Reshaping a minibinder against pyruvate dehydrogenase E2

A methionine offers its long, flexible side chain from a helix of the pyruvate dehydrogenase E2 component of Alteromonadales. Around it lie further hydrophobic residues, some polar ones and several loops, which together form the site for an 84-residue helical minibinder.

Target sequence: MSQPDKVIPLKGLRGMIANNMMSSLQQSAQLSFMTDVMIDPLLNFRKIFKDRGIAIGVEDVLLKCVSQSLAHYPIFNGTIEQGEIRLKNDHAISIATPIAGGLAAPKIDNINLLSLEEISSQRRDLISRAHNNQLKPSEMSGGTFTISNLGQTRVTYFTPIINSPQIAILGIGRIKSQVKLDKNGVCIEYNTMGLSLTCDHRAIDGQPAGDFLTHLAETIEQLTEGSFT

Starting binder: ESFADRFNPNDPEYLRLREELIKRLGDEDLSKNELKFLKTIIRFAYILFFEENPKKKTITLDEFYDAIQKAVKYFQLSYYYDDN

The two are predicted to dock like this:
Amino acid sequence: MSQPDKVIPLKGLRGMIANNMMSSLQQSAQLSFMTDVMIDPLLNFRKIFKDRGIAIGVEDVLLKCVSQSLAHYPIFNGTIEQGEIRLKNDHAISIATPIAGGLAAPKIDNINLLSLEEISSQRRDLISRAHNNQLKPSEMSGGTFTISNLGQTRVTYFTPIINSPQIAILGIGRIKSQVKLDKNGVCIEYNTMGLSLTCDHRAIDGQPAGDFLTHLAETIEQLTEGSFT
Amino acid sequence: ESFADRFNPNDPEYLRLREELIKRLGDEDLSKNELKFLKTIIRFAYILFFEENPKKKTITLDEFYDAIQKAVKYFQLSYYYDDN
Repeated sequence: MSQPDKVIPLKGLRGMIANNMMSSLQQSAQLSFMTDVMIDPLLNFRKIFKDRGIAIGVEDVLLKCVSQSLAHYPIFNGTIEQGEIRLKNDHAISIATPIAGGLAAPKIDNINLLSLEEISSQRRDLISRAHNNQLKPSEMSGGTFTISNLGQTRVTYFTPIINSPQIAILGIGRIKSQVKLDKNGVCIEYNTMGLSLTCDHRAIDGQPAGDFLTHLAETIEQLTEGSFT
Repeated sequence: ESFADRFNPNDPEYLRLREELIKRLGDEDLSKNELKFLKTIIRFAYILFFEENPKKKTITLDEFYDAIQKAVKYFQLSYYYDDN
């Protein structure tokens, strides 16, 4: 009649991973901040590339936007470990990627130096190789910032756990429709996307975190055809 | 050239150690995806060890276990990844 309870022991491999996640939370002062961004400029920007026959994902554009904000606020691009904060010149952004049985976060090096097409090509390659158990340790270490995307769900905001020893992680939520009145009182429809930033408060106070998210949101909202040229 | 580029997944010693580690680290009733995940982490740990220790020619079971503890930091679990 009723099925027995499903028991999943936290031992062996699962125990090791569980202990690592607890250790990450215990070693940093994680604090999260959330905002909405008007995403229509990014969607329109992607359409321009699509009309040229070039498939560019939302995450590809977001990686460049994040890279511009990291350039403006370098404290977010680095590591904190062994009593030291190390600010990195390379924008080596890790991308949370589903794999069989879990999640890996391979990185793309030098985002600040890559074109959108190069980012898209490398991200596609990393995802494919992640699914085929072909990721190398060099691709999984040395990241300076992470993005994690739950936009295929109904999640708007969440509190992602920092990818230790990095200092911050950006959570990307769903895109949803909104309505506002323009200056003439006419209803206009627009789209928003949730942004969630978790920071290590040992390195980053609330004002810098707010400034980073503001800059990122404005960078996304100001995207035009000529952006990143 | 990195060890990742030279790595032979069919190396008999690697496969022997991998099977021993699967017994040590796995639950008795691993799902297909759980087994794939464990194998992914074991492979990653093996490569990581030789990249960090380029003068070594072999790895002991204890060293391999310690490498797995380092490797798990790069991965997270999914509790429902095997559902149809």

All structures and changes in binding described here are predictions, not measurements. Each variant is compared with the parent, the best design so far, and its edits carry forward only if it becomes the new parent. Edits always refer to the binder.

Problem: What follows from E51Q/F75K, in the binder's second helix and the loop after its third?

Solution: The pair is predicted to weaken binding. In the parent, Phe75 rests against the target's Ile99, Ala104 and Met140, while Glu51 only grazes the target. The variant's placement is too uncertain to describe. A charge in that hydrophobic patch is a plausible cause, though the edits are not separated.

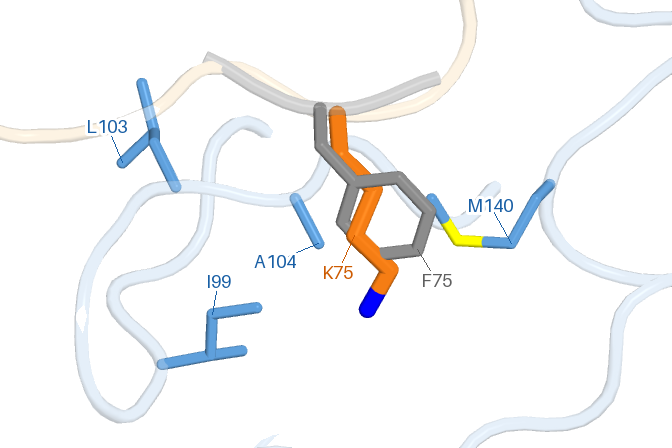
F75K is shown by the target's Ile99, Leu103, Ala104 and Met140, with the old side chain gray, the new one orange and target residues blue. Throughout, dashed lines are the polar contacts of just the one model drawn; the text goes by what most predictions agree on, which may be fewer bonds.

Problem: How does I47A/L77Q fare, shortening a second-helix side chain and making a loop residue polar?

Solution: It is predicted to be harmless, with no gain. Ala47 still reaches the target's Pro137, so isoleucine's bulk seems dispensable. Gln77 keeps leucine's contact with the target's Ile17 but loses Arg14. Hydrogen bonds from binder Thr40 and Arg43 also disappear, without evident cost.

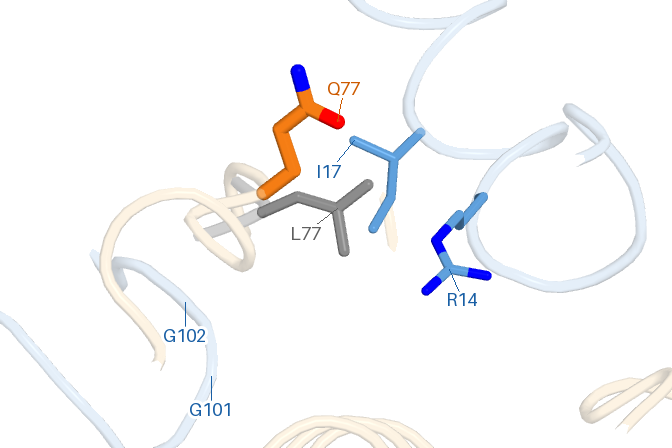
L77Q is shown with the target's Arg14, Ile17, Gly101 and Gly102.

Problem: What about E51M/Y74W, which removes a charge from the second helix and enlarges a ring on the third?

Solution: Predicted binding stays about level. Trp74 lies against the target's Met140 and Ser141, as tyrosine does, and adds a backbone hydrogen bond to Ala105. That bond does not use the larger ring itself. Met51 finds no lasting partner.

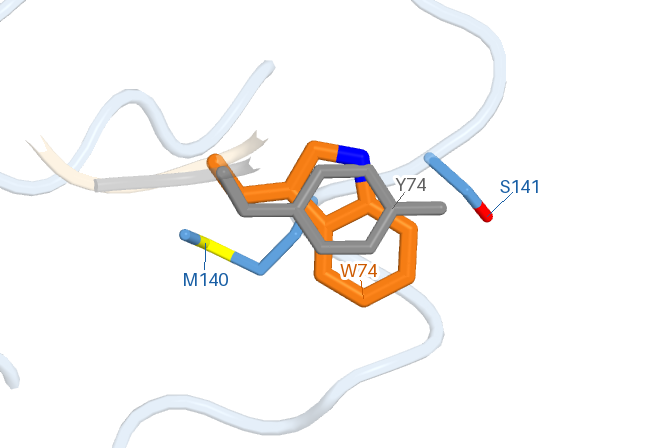
Y74W is shown beside the target's Met140 and Ser141.

Problem: What happens when D27Y/K73L replaces charges in the loop after the first helix and on the third helix?

Solution: The change is computed to be neutral. Asp27 only brushes the target's Lys11, and Tyr27 settles on nothing. Leu73 meets the target's Asn20 just as lysine does, suggesting that this contact needs no positive charge.

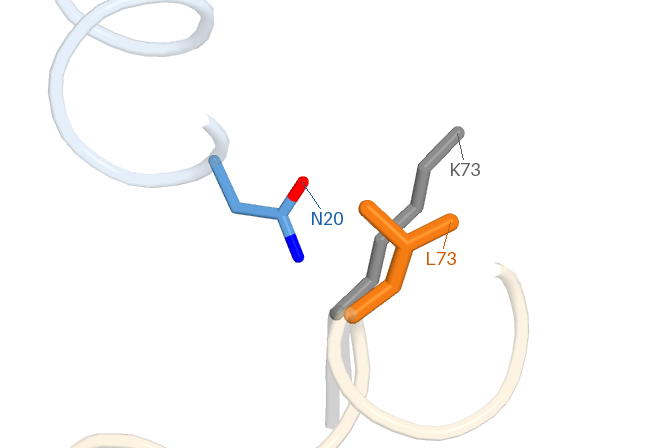
K73L is shown next to the target's Asn20.

Problem: Does anything shift with K36R/E51L/V72I, spread over the second and third helices?

Solution: Little does, as the edits are predicted to be harmless. Arg36 keeps lysine's contact with the target's Ala100, Leu51 leans on Pro137, and Ile72 adds Asn20 to valine's partners, Met16 and Ile17. Meanwhile binder Asp5 loses its salt bridge to the target's Lys136, so gains and losses may cancel.

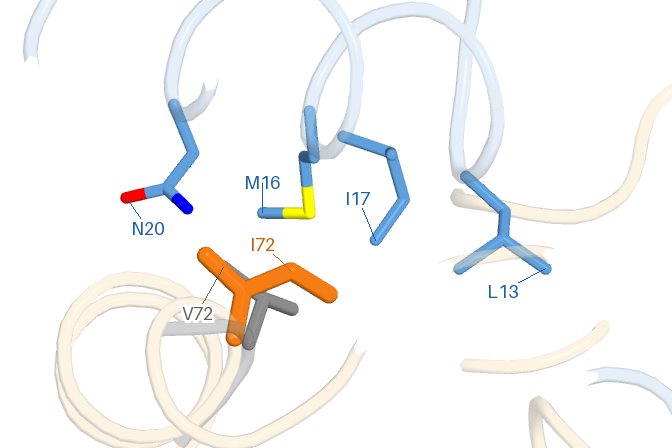
V72I is shown among the target's Leu13, Met16, Ile17 and Asn20.

Problem: What comes of F44W/L77A, a larger ring on the second helix and a smaller side chain in the last loop?

Solution: No real change in binding is predicted. Trp44 covers the target's Pro137 and Met140, like phenylalanine, and extends to Lys136. Ala77 retains the target's Ile17 but not Arg14. There appears to be room for a larger aromatic at position 44.

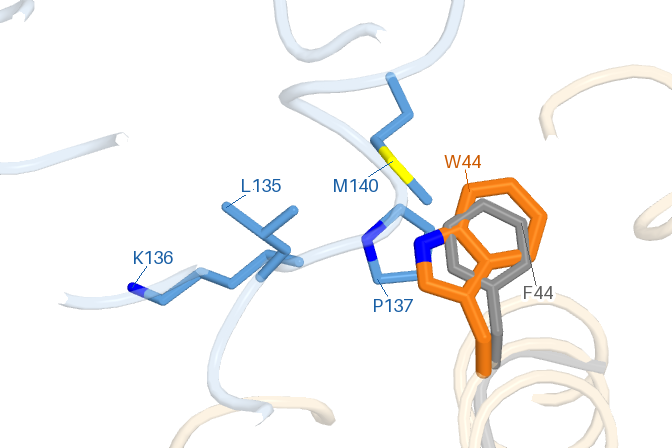
F44W is shown with the target's Leu135, Lys136, Pro137 and Met140.

Problem: How does the design respond to T40N/R43L, about a turn apart on the second helix?

Solution: This pair is computed to be neutral. Asn40 preserves threonine's hydrogen bond to the target's Asn133. Leu43 gives up arginine's contact with Asn133 and its hydrogen bond to the target's Leu135 backbone. Those interactions seem to contribute little, perhaps because water can replace them.

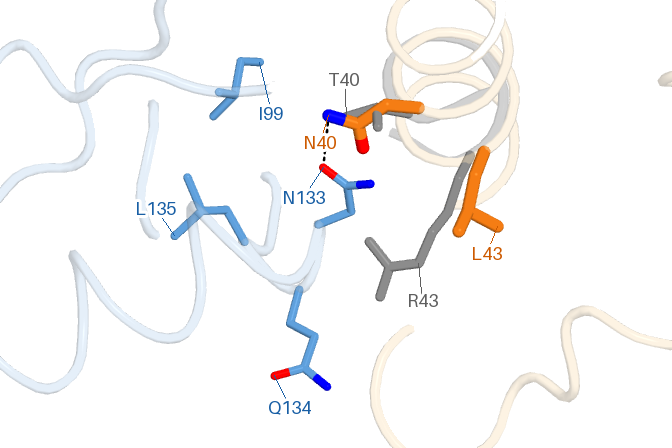
T40N and R43L are shown near the target's Ile99, Asn133, Gln134 and Leu135.

Problem: And V72F/L77V, which adds bulk to the third helix and trims the loop beyond it?

Solution: Predicted binding is much the same. Phe72 spreads beyond the target's Met16 and Ile17 to Leu13 and Asn20, while Val77 holds Ile17 and drops Arg14. Elsewhere, binder Ile41 leaves the target's Leu13. The ring may simply redistribute the packing.

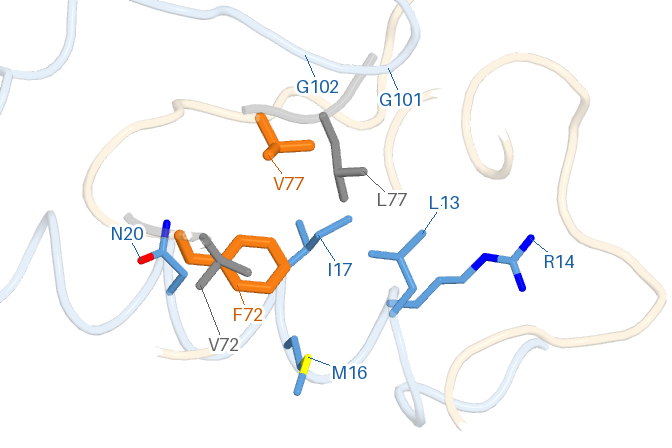
V72F and L77V are shown with the target's Leu13, Arg14, Met16, Ile17 and Asn20.

Problem: What is the effect of D27Q/I68L/K73I, in the loop after the first helix and along the third helix?

Solution: The set is predicted to be harmless but no help. Gln27 hydrogen bonds to the backbone of the target's Lys11 and Leu13, while binder Leu25 loses its own backbone bond to Leu13, which looks like an even trade. Leu68 and Ile73 keep the existing contacts with the target's Met16 and Asn20, respectively.

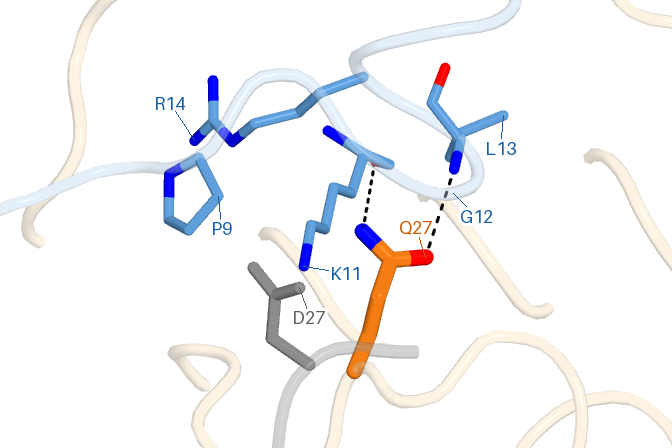
D27Q is shown by the target's Lys11, Gly12, Leu13 and Arg14.

Problem: What happens when F37K/F44G replaces both phenylalanines of the second helix?

Solution: The result is computed to be strongly unfavorable. The parent's Phe37 nestles among the target's Leu13, Ile17, Ile99, Gly101 and Gly102, and Phe44 covers Pro137 and Met140. No reliable arrangement emerges for the variant. Lysine would bring charge into nonpolar surroundings, and glycine removes a side chain and tends to loosen helices. Either or both could be responsible.

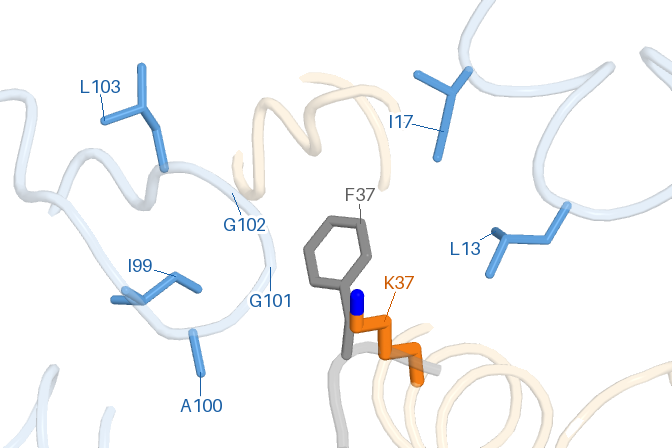
F37K is shown among the target's Leu13, Ile17, Ile99, Gly101 and Gly102.

Problem: What happens with F37L/Y81D, which replaces rings in the second helix and near the binder's end?

Solution: These edits are predicted to strengthen binding, and the variant becomes the parent. Leu37 touches the target's Ile99 and Gly101, less than phenylalanine reaches. Tyr81 only skims the target's Arg14 and Gly101, and Asp81 has no stable contact. The contacts do not explain the gain, although leucine, unlike lysine, keeps position 37 hydrophobic.

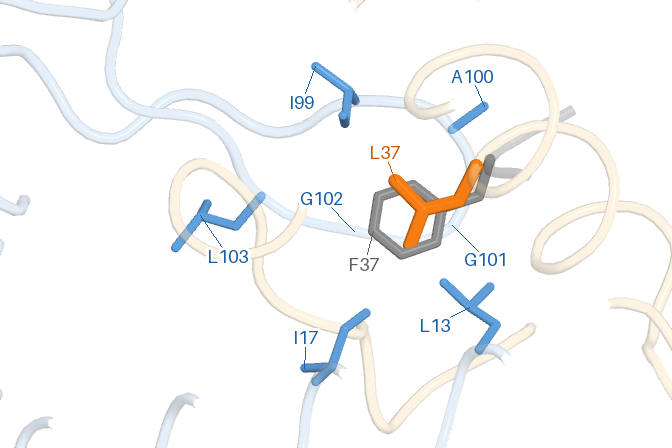
F37L is shown among the target's Leu13, Ile17, Ile99, Gly101 and Gly102.

Problem: Where does I41V/I68V/L77Y lead, trimming the second and third helices and putting a ring in the last loop?

Solution: It is computed to be favorable and becomes the parent. Val41 meets the target's Leu13, which Ile41 only grazes in the outgoing parent, while Val68 draws back from Met16. Tyr77 keeps both Arg14 and Ile17 of the target, unlike glutamine, alanine or valine. Binder Asp27 also settles against the target's Gly12 and Leu13. The fit may be better overall, but no single edit can take the credit.

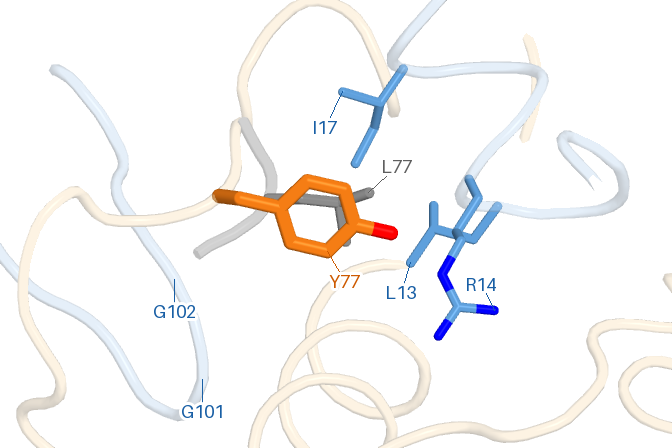
L77Y is shown with the target's Leu13, Arg14, Ile17, Gly101 and Gly102.

Problem: How does E28P/K36E/Y74Q do, altering a loop and the second and third helices?

Solution: The combination is predicted to be harmful, so the parent stays. Pro28 forfeits glutamate's salt bridge to the target's Lys11 and a backbone hydrogen bond with Arg14, and neighboring binder Asp27 loses its hold too. Gln74 keeps the target's Met140 but not Ser141, while Glu36 still touches Ala100. The disturbed loop or the missing ring could account for the decline.

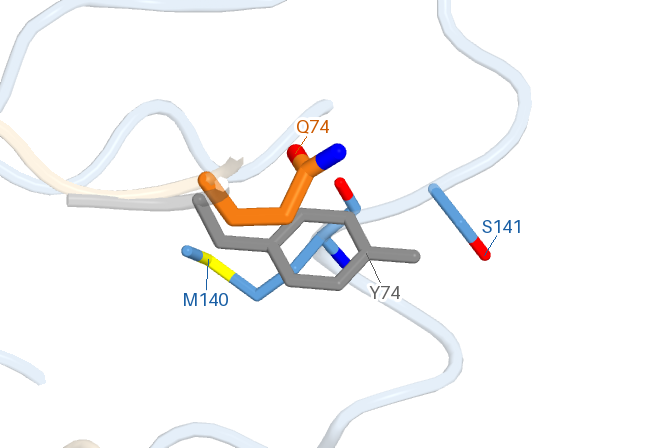
Y74Q is shown beside the target's Met140 and Ser141.

Problem: What of L48M/V72S, a more flexible side chain on the second helix and a small polar one on the third?

Solution: The pair is predicted to be helpful and gives a new parent. Met48 takes over leucine's contact with the target's Pro137. Ser72 stays against the target's Met16, lets go of Ile17 and hydrogen bonds to Asn20 through both side chain and backbone. Isoleucine and phenylalanine merely touch Asn20, so pairing with its amide may be what matters, though Met48 could contribute.

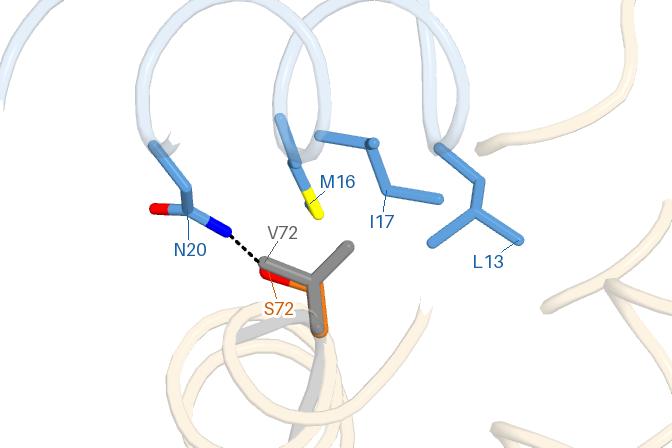
V72S is shown among the target's Leu13, Met16, Ile17 and Asn20.

Problem: What results from L38T/Q69K/F75Y, in the second helix, the third helix and the following loop?

Solution: The edits are computed to be neutral and are not kept. Thr38 nearly loses leucine's contact with the target's Leu13, and Lys69 lies along Met16 as glutamine does. Tyr75 preserves the contacts with the target's Ile99, Ala104 and Met140. Considered alongside the lysine variant, this suggests that the patch suits a ring and tolerates a hydroxyl.

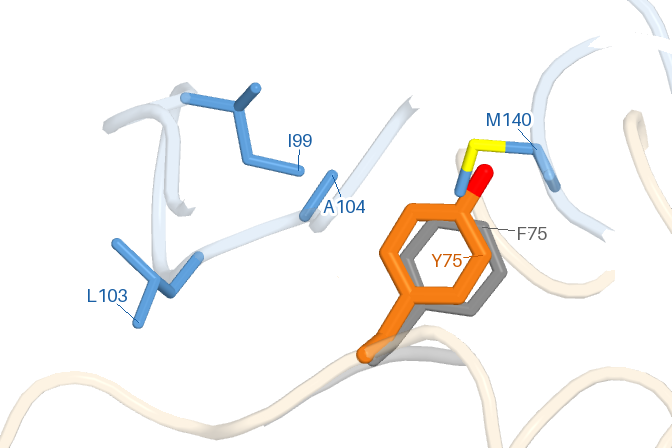
F75Y is shown by the target's Ile99, Leu103, Ala104 and Met140.

The best design carries F37L/I41V/L48M/I68V/V72S/L77Y/Y81D. It is predicted to bind far better than the starting binder, and its interface is modelled with confidence.

Final binder: ESFADRFNPNDPEYLRLREELIKRLGDEDLSKNELKLLKTVIRFAYIMFFEENPKKKTITLDEFYDAVQKASKYFQYSYYDDDN

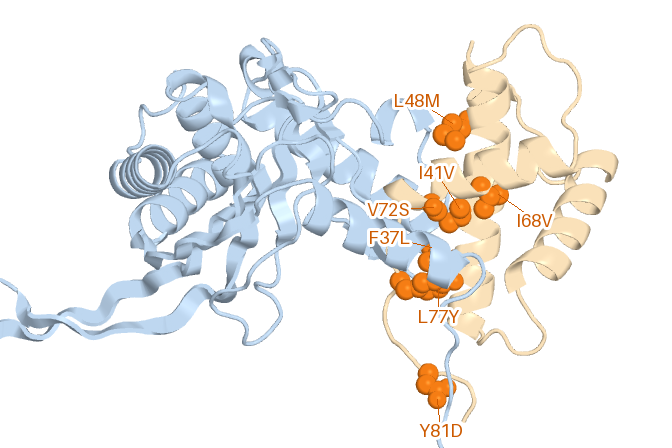
The whole final complex is shown with the target pale blue, the binder pale orange and side chains that differ from the start as orange spheres.

For this target, the predictions favor a hydrophobic center with well-placed polar partners. Binder positions 37 and 41 suit modest aliphatic residues near the target's Leu13. Position 44 suits an aromatic over the target's Pro137 and Met140, with methionine alongside at 48, and position 75 suits a ring against Ile99, Ala104 and Met140. The favored design also has serine at 72, bonded to the target's Asn20, and tyrosine at 77, spanning Arg14 and Ile17.

The predictions argue against lysine at binder position 37 or 75, glycine at 44, and the combination of proline at 28, glutamate at 36 and glutamine at 74. Extra bulk at 44, 72 or 74 brings no computed gain. Since every variant combines edits, these preferences remain inferences, but together they favor matching each side chain to its surroundings over simply adding contact.